# An antibody Fv at the surface of ketosteroid isomerase

The target was bacterial ketosteroid isomerase: MKENNKIILQKANEAISKGNYEEFLQYCTNDTKWIFVGDQILNGKEAVRKWMSNEYIQPPQNEVKNLIAENDYLTAIGQIAVMNENKESIKYSYCDVWRFRDGKMAELTAFVIEYKDLKDRK

The starting Fv, numbered sequentially along each chain, was: VH: EVQLVQSGAEVKKPGESLKISCKGSGYTFTDHLIGWVRQMPGKGLEWMGDIVLKHDVIYYSEKFKVQVTISADKSISTAYLQWSSLKASDTAMYYCARDMGGGRQVFEYWGQGTLVTVSS VL: DIVMTQTPLSLSVTPGQPASISCRSSQSVESVFGRNRQHWYLQKPGQSPQLLIYEASKRYEGVPDRFSGSGSGTDFTLKISRVEAEDVGVYYCMQSKQDPITFGQGTKVEIK

Predicted complex (target, then binder):
Amino acid sequence: MKENNKIILQKANEAISKGNYEEFLQYCTNDTKWIFVGDQILNGKEAVRKWMSNEYIQPPQNEVKNLIAENDYLTAIGQIAVMNENKESIKYSYCDVWRFRDGKMAELTAFVIEYKDLKDRK
Amino acid sequence: EVQLVQSGAEVKKPGESLKISCKGSGYTFTDHLIGWVRQMPGKGLEWMGDIVLKHDVIYYSEKFKVQVTISADKSISTAYLQWSSLKASDTAMYYCARDMGGGRQVFEYWGQGTLVTVSS
Amino acid sequence: DIVMTQTPLSLSVTPGQPASISCRSSQSVESVFGRNRQHWYLQKPGQSPQLLIYEASKRYEGVPDRFSGSGSGTDFTLKISRVEAEDVGVYYCMQSKQDPITFGQGTKVEIK
Repeated sequence: MKENNKIILQKANEAISKGNYEEFLQYCTNDTKWIFVGDQILNGKEAVRKWMSNEYIQPPQNEVKNLIAENDYLTAIGQIAVMNENKESIKYSYCDVWRFRDGKMAELTAFVIEYKDLKDRK
Repeated sequence: EVQLVQSGAEVKKPGESLKISCKGSGYTFTDHLIGWVRQMPGKGLEWMGDIVLKHDVIYYSEKFKVQVTISADKSISTAYLQWSSLKASDTAMYYCARDMGGGRQVFEYWGQGTLVTVSS
Repeated sequence: DIVMTQTPLSLSVTPGQPASISCRSSQSVESVFGRNRQHWYLQKPGQSPQLLIYEASKRYEGVPDRFSGSGSGTDFTLKISRVEAEDVGVYYCMQSKQDPITFGQGTKVEIK
């Protein structure tokens, strides 16, 4: 059960890394809910689809550092590099708390923090 | 040479139906979304909704969701905005606009506008 | 809904002089990945809107370099370094971070 959810998330992340966003959405429930803490809430696959098309200029580069599973929850801690409008790759640290339902991703609570060198802060 | 050509001005009475069009050319129609923007006489711009042509997904402003229908015919590269029953308050200029694509939600090209006049 | 508030609503400028328009949003229009989902349009008299600046600071192709955009988060500025006669019209800021997409009230720029 817990190992299946880890494999599902890994396959879903692979789909995103290749730009196969429709494949990724197949791992989500139709009523999937994404909570970006301090930012916004996305309700349903359609909101998630629009968000991904808006945010991902190119497929992001994801490095998962830890996966922690308990019951229906899977927490992924890692780093993601996302292309900005200047074609620069910007790193973010994240903690993504996924809740699964029937082998699909039903809810995300995401904490995302930009990794910045001190020289870039003013 | 990207162009969005809208159907001509309309003068209607309250209660009549109307379907206005926006024909895209000079680009791959299904690679972009088409948005609809209302401008009431002497007023600013209001987003009504858009259609993502690749997936036929429609997003509506809640204000307009039950008042209009957005649709498209991909075979003729044309998007539509439709009322089943016009009201005098629907008198406005209606623009269609195409996004930049590539994950950018910004209206790059605009149609010339369709003036809809609904006299009571 | 994210409210976009422009100031001033009307601006009368001597030709060749600078102009500055402010746009403030009721909440951040910066995406979780740091992209500012704020844009500027010009609607010249009797014409459709046209894109000037996208993603806060990117000048659209063909837009003269006297136009510049700056800002982030909730506070954005459009500057015209030397106003010309063809710059007359209504300037709108817009956010596209979340639905509904919203525009500011517009800033009418005139030549005196």

All structures and binding outcomes here were predicted by computation, and none was measured.

## The heavy-chain CDR3 and the light-chain loops around target N54

The first design changed G to S at heavy-chain position 103, and predicted affinity stayed about the same. Like glycine, serine only grazed target S53 and N54, and its hydroxyl found no partner. Elsewhere, heavy-chain Y59 lost its hydrogen bond to the backbone of target E46. The starting Fv remained the template, the best design so far and the basis for further edits.

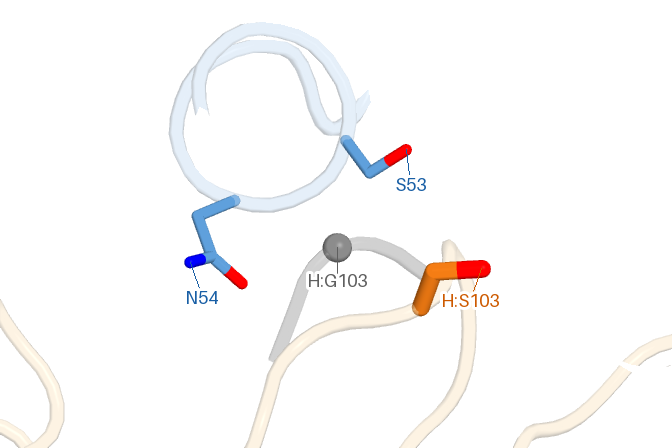
G to S at heavy-chain position 103, with the old residue in gray, the new one in orange, and target S53 and N54 in blue. Only one of the repeated predictions is pictured each time, with dashes for its possible hydrogen bonds; the description keeps to bonds found in a majority of the models.

Changing Q to F at heavy-chain position 105 also left predicted affinity level. Glutamine had rested against target K50, while the aromatic ring reached both K50 and N54. The broader contact brought no evident benefit, and the edit was not kept.

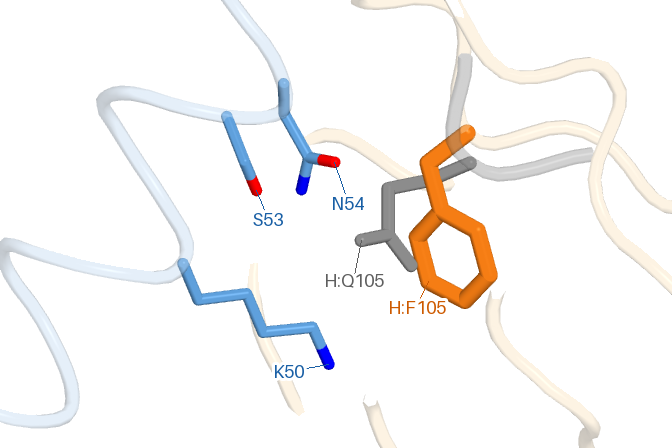
Q to F at heavy-chain position 105, beside target K50, S53 and N54.

The next design paired G to N at heavy-chain position 103 with S to N at light-chain position 31. Predicted affinity was essentially unchanged, so the template stood. Heavy-chain N103 formed a hydrogen bond to target S53, and light-chain N31 preserved serine's hydrogen bond to target E55 while adding packing there. However, light-chain V32 and R35 lost their packing against target W51 and I57, respectively. Gains and losses may have cancelled.

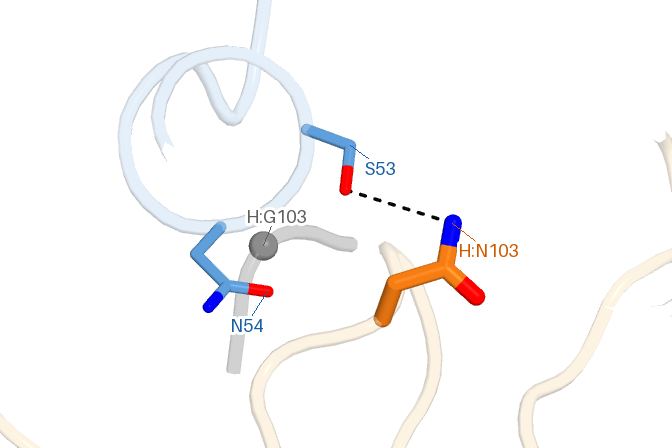
G to N at heavy-chain position 103 near target S53 and N54, with the old binder superimposed on the new pose.

With F to I at light-chain position 33 and S to H at light-chain position 96, predicted affinity fell. In the template, F33 nestled among target W51, E55, Y56, V82 and Y92, its backbone hydrogen-bonded to Y92, whereas S96 only brushed target N54. The edited Fv could not be placed reliably and was set aside. Isoleucine may have filled the aromatic pocket less well than a flat ring, but crowding by histidine could also have been responsible.

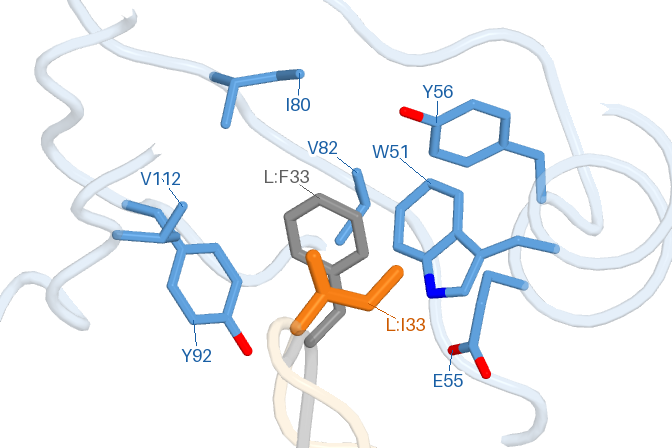
F to I at light-chain position 33, among target W51, E55, Y56, V82 and Y92.

## The charged residues facing target D39 and K50

An edit of K to A at light-chain position 97 made predicted affinity fall steeply and was rejected. Lysine had formed a salt bridge with target D39, which a methyl group cannot do. No dependable model of the new complex emerged, but the missing charge pair was the likely cause.

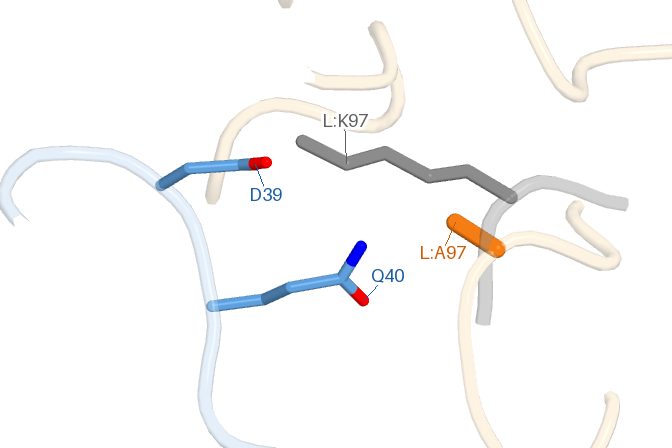
K to A at light-chain position 97, facing target D39 and Q40.

Another design combined D to S at heavy-chain position 50 with S to Y at light-chain position 31, and predicted affinity fell far below the template's. D50 had made a salt bridge with target K50, and S31 a hydrogen bond with target E55. The new binding mode was uncertain. Either the lost charge or the bulky ring could have done the damage, and neither edit was retained.

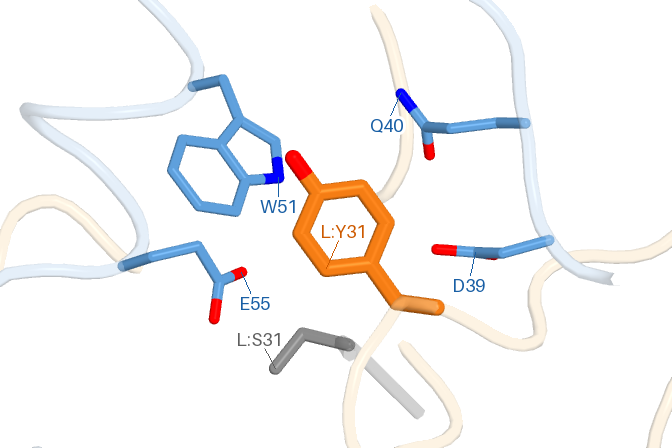
S to Y at light-chain position 31, with target D39, Q40, W51 and E55.

After a change of D to Q at light-chain position 99, predicted affinity fell sharply, leaving the template in place. This aspartate had been the second acidic partner of target K50. Although the new contacts could not be established, the result suggested that a longer, neutral amide was a poor substitute for the carboxylate.

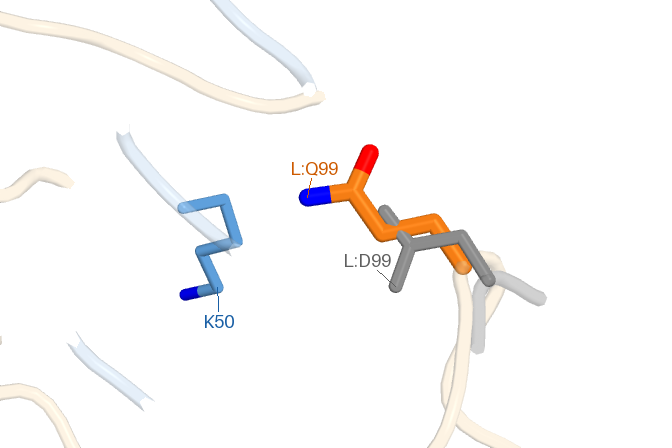
D to Q at light-chain position 99, opposite target K50.

## The heavy-chain CDR3 and the edge near target E85

When R to I at heavy-chain position 104 was joined with K to N at light-chain position 58, predicted affinity rose. R104 had only skimmed target S53, and I104 made no consistent contact. K58 had lain against target E85, whereas N58 scarcely reached E85 and N86.

Packing also shifted elsewhere. Light-chain F33 traded target Y56 for V112, and light-chain D99 settled against target K50, while heavy-chain H55 and V57 lost their packing with target R49 and E46, respectively. These contacts did not clearly explain the gain, and neither edit could be credited alone. Both entered the template.

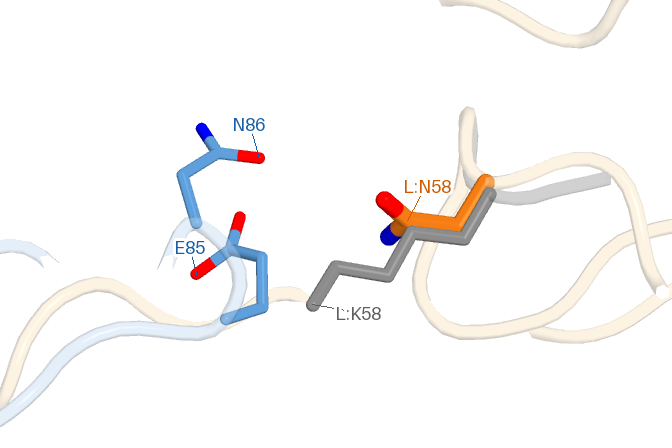
K to N at light-chain position 58, beside target E85 and N86.

On that background came Q to I at heavy-chain position 105, and predicted affinity rose again. Glutamine had by then been hydrogen-bonded to target N54. Isoleucine packed against target K50 and N54 and bonded to N54 through its backbone. New hydrogen bonds also linked heavy-chain H55 to target E22, and the backbone of light-chain S96 to target N54.

Phenylalanine had touched the same two residues without benefit, albeit in the earlier template, so a compact, branched shape may have mattered more than hydrophobicity alone. This design became the template.

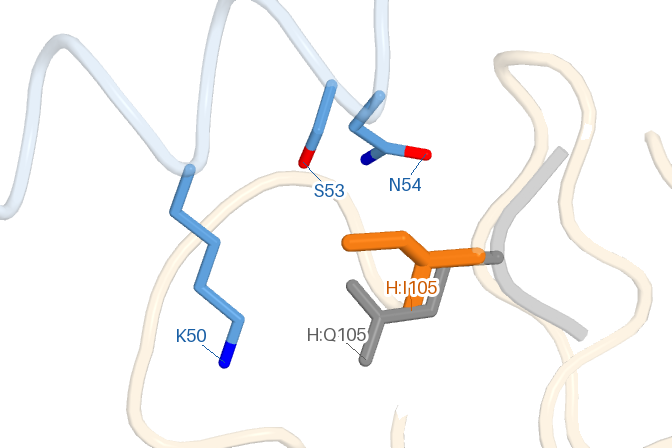
Q to I at heavy-chain position 105, with target K50, S53 and N54.

Changing G to L at heavy-chain position 103 produced a large fall in predicted affinity, so glycine stayed. It had lain lightly along target residues S53 through I57, and the leucine design had no trustworthy placement. Since serine and asparagine had been tolerated in the starting Fv, leucine was perhaps too bulky or too nonpolar, or the loop now had less room.

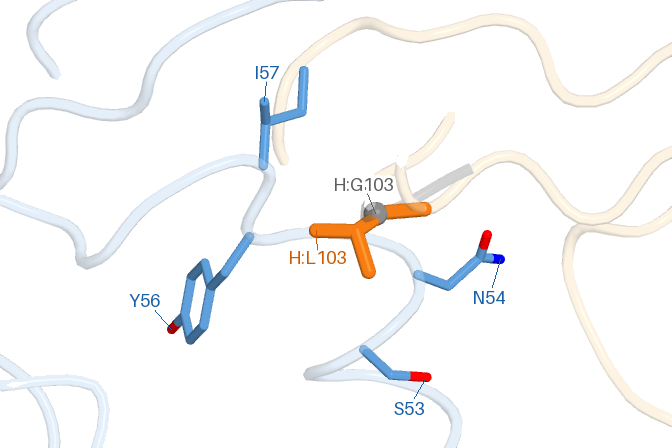
G to L at heavy-chain position 103, alongside target S53, N54, Y56 and I57.

## The polar partners of target E55 and K50

A design with S to H at light-chain position 31 saw predicted affinity fall heavily and was dropped. Serine had supplied a hydrogen bond to target E55, while histidine's contacts could not be assigned. As may have happened with tyrosine, the ring probably fitted poorly where a small hydroxyl had sat.

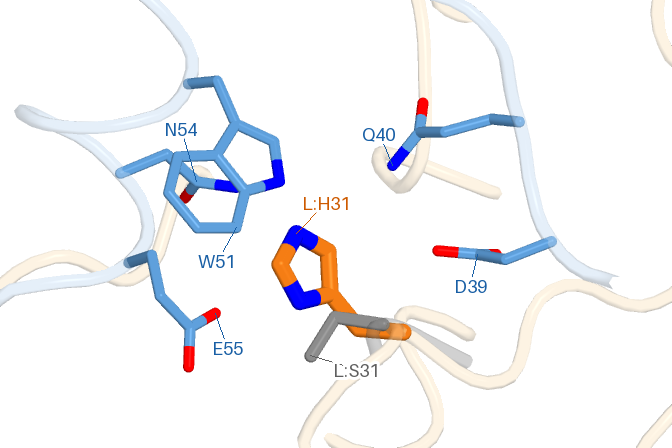
S to H at light-chain position 31, near target D39, Q40, W51, N54 and E55.

The edit of S to N at light-chain position 31 was then made alone. Predicted affinity fell by a wide margin, and the template kept serine. Asparagine still hydrogen-bonded to target E55 and also packed against it, while light-chain F33 lost its packing there and light-chain V32 gained contact with target D39. These modest shifts hardly accounted for so large a fall. The same edit had been tolerated alongside heavy-chain N103 in the starting Fv, so its cost apparently depended on context.

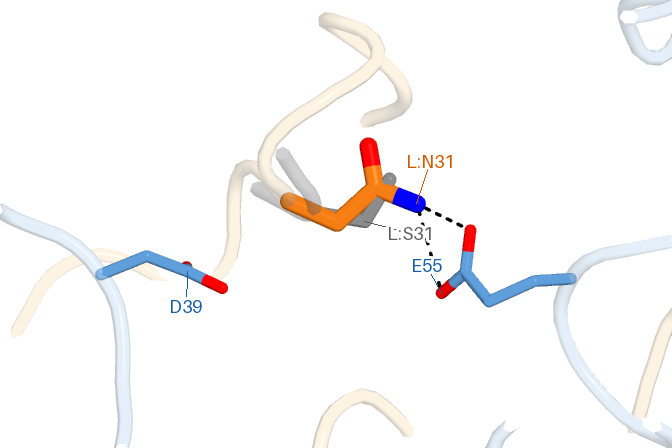
S to N at light-chain position 31, with target D39 and E55.

With D to T at heavy-chain position 50, predicted affinity fell drastically, and the edit was discarded. The complex could not be modelled with confidence, but neutral threonine could not have maintained the salt bridge to target K50. Together with the earlier serine design and the edit at light-chain position 99, this suggested that K50 needed both acidic partners.

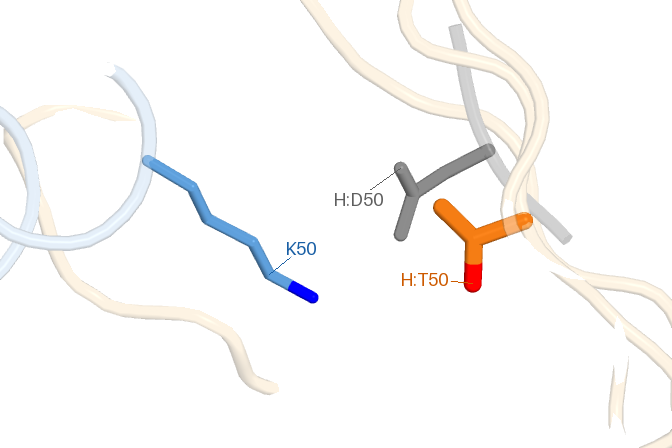
D to T at heavy-chain position 50, opposite target K50.

## The two chains at target N54 and E55

The next edit was R to H at light-chain position 37, and predicted affinity rose. Arginine had packed against target N54, hydrogen-bonded to its backbone and formed a salt bridge with target E55. Histidine made only a hydrogen bond to that glutamate. Meanwhile, heavy-chain I104 gained packing with target E85, and light-chain V32 exchanged target V112 for D39. The shorter side chain may have let neighboring loops settle better, since its own contacts did not explain the rise. H37 was carried into the template.

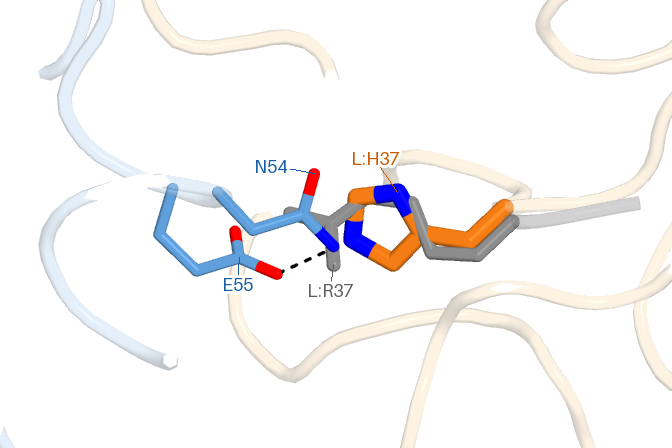
R to H at light-chain position 37, beside target N54 and E55.

Following a change of I to G at heavy-chain position 105, predicted affinity fell. Isoleucine's packing against target K50 and N54 and its backbone hydrogen bond gave way to a faint touch on N54. Heavy-chain I104 also lost its packing with target I57 and E85, and light-chain R35 its salt bridge to E85. New packing of heavy-chain V57 against target R49 and light-chain H37 against target N54 evidently did not compensate. Isoleucine, which probably braced the loop, was retained.

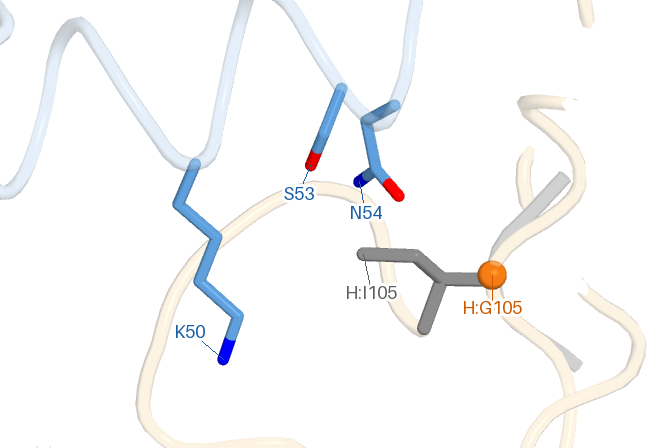
I to G at heavy-chain position 105, with target K50, S53 and N54.

## The interface as a whole

The best design carried heavy-chain I104 and I105 with light-chain H37 and N58, and its predicted affinity had risen far above that of the starting Fv.

Its sequence was: VH: EVQLVQSGAEVKKPGESLKISCKGSGYTFTDHLIGWVRQMPGKGLEWMGDIVLKHDVIYYSEKFKVQVTISADKSISTAYLQWSSLKASDTAMYYCARDMGGGIIVFEYWGQGTLVTVSS VL: DIVMTQTPLSLSVTPGQPASISCRSSQSVESVFGRNHQHWYLQKPGQSPQLLIYEASNRYEGVPDRFSGSGSGTDFTLKISRVEAEDVGVYYCMQSKQDPITFGQGTKVEIK

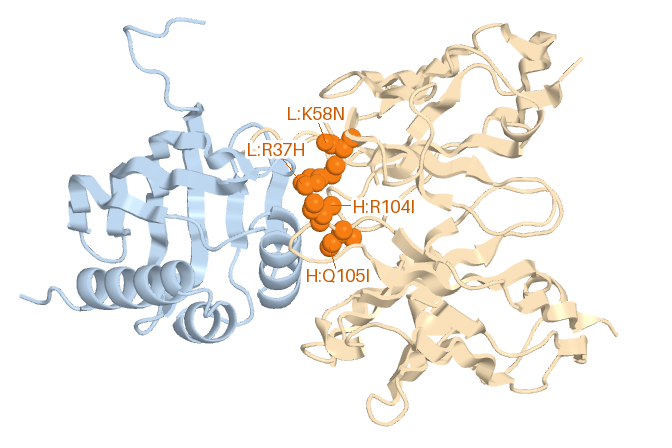
The whole final complex, with the target in pale blue, the binder in pale orange, and side chains that differ from the start as orange spheres.

The predictions favored a binder that matched the target's charges, with aspartates at heavy-chain position 50 and light-chain position 99 for target K50, and lysine at light-chain position 97 for target D39. Near target E55, they preferred a small serine at light-chain position 31 and histidine over arginine at light-chain position 37. A branched isoleucine at heavy-chain position 105 suited the surface of target K50 and N54. Support for the ring of light-chain F33 in the pocket of target W51 and Y92, and for heavy-chain I104 with light-chain N58, came only from paired edits.

The changes to avoid, by these predictions, were neutralizing any of the three charged anchors, enlarging light-chain residue 31, placing a bulky nonpolar group at heavy-chain position 103, and stripping the side chain from heavy-chain position 105.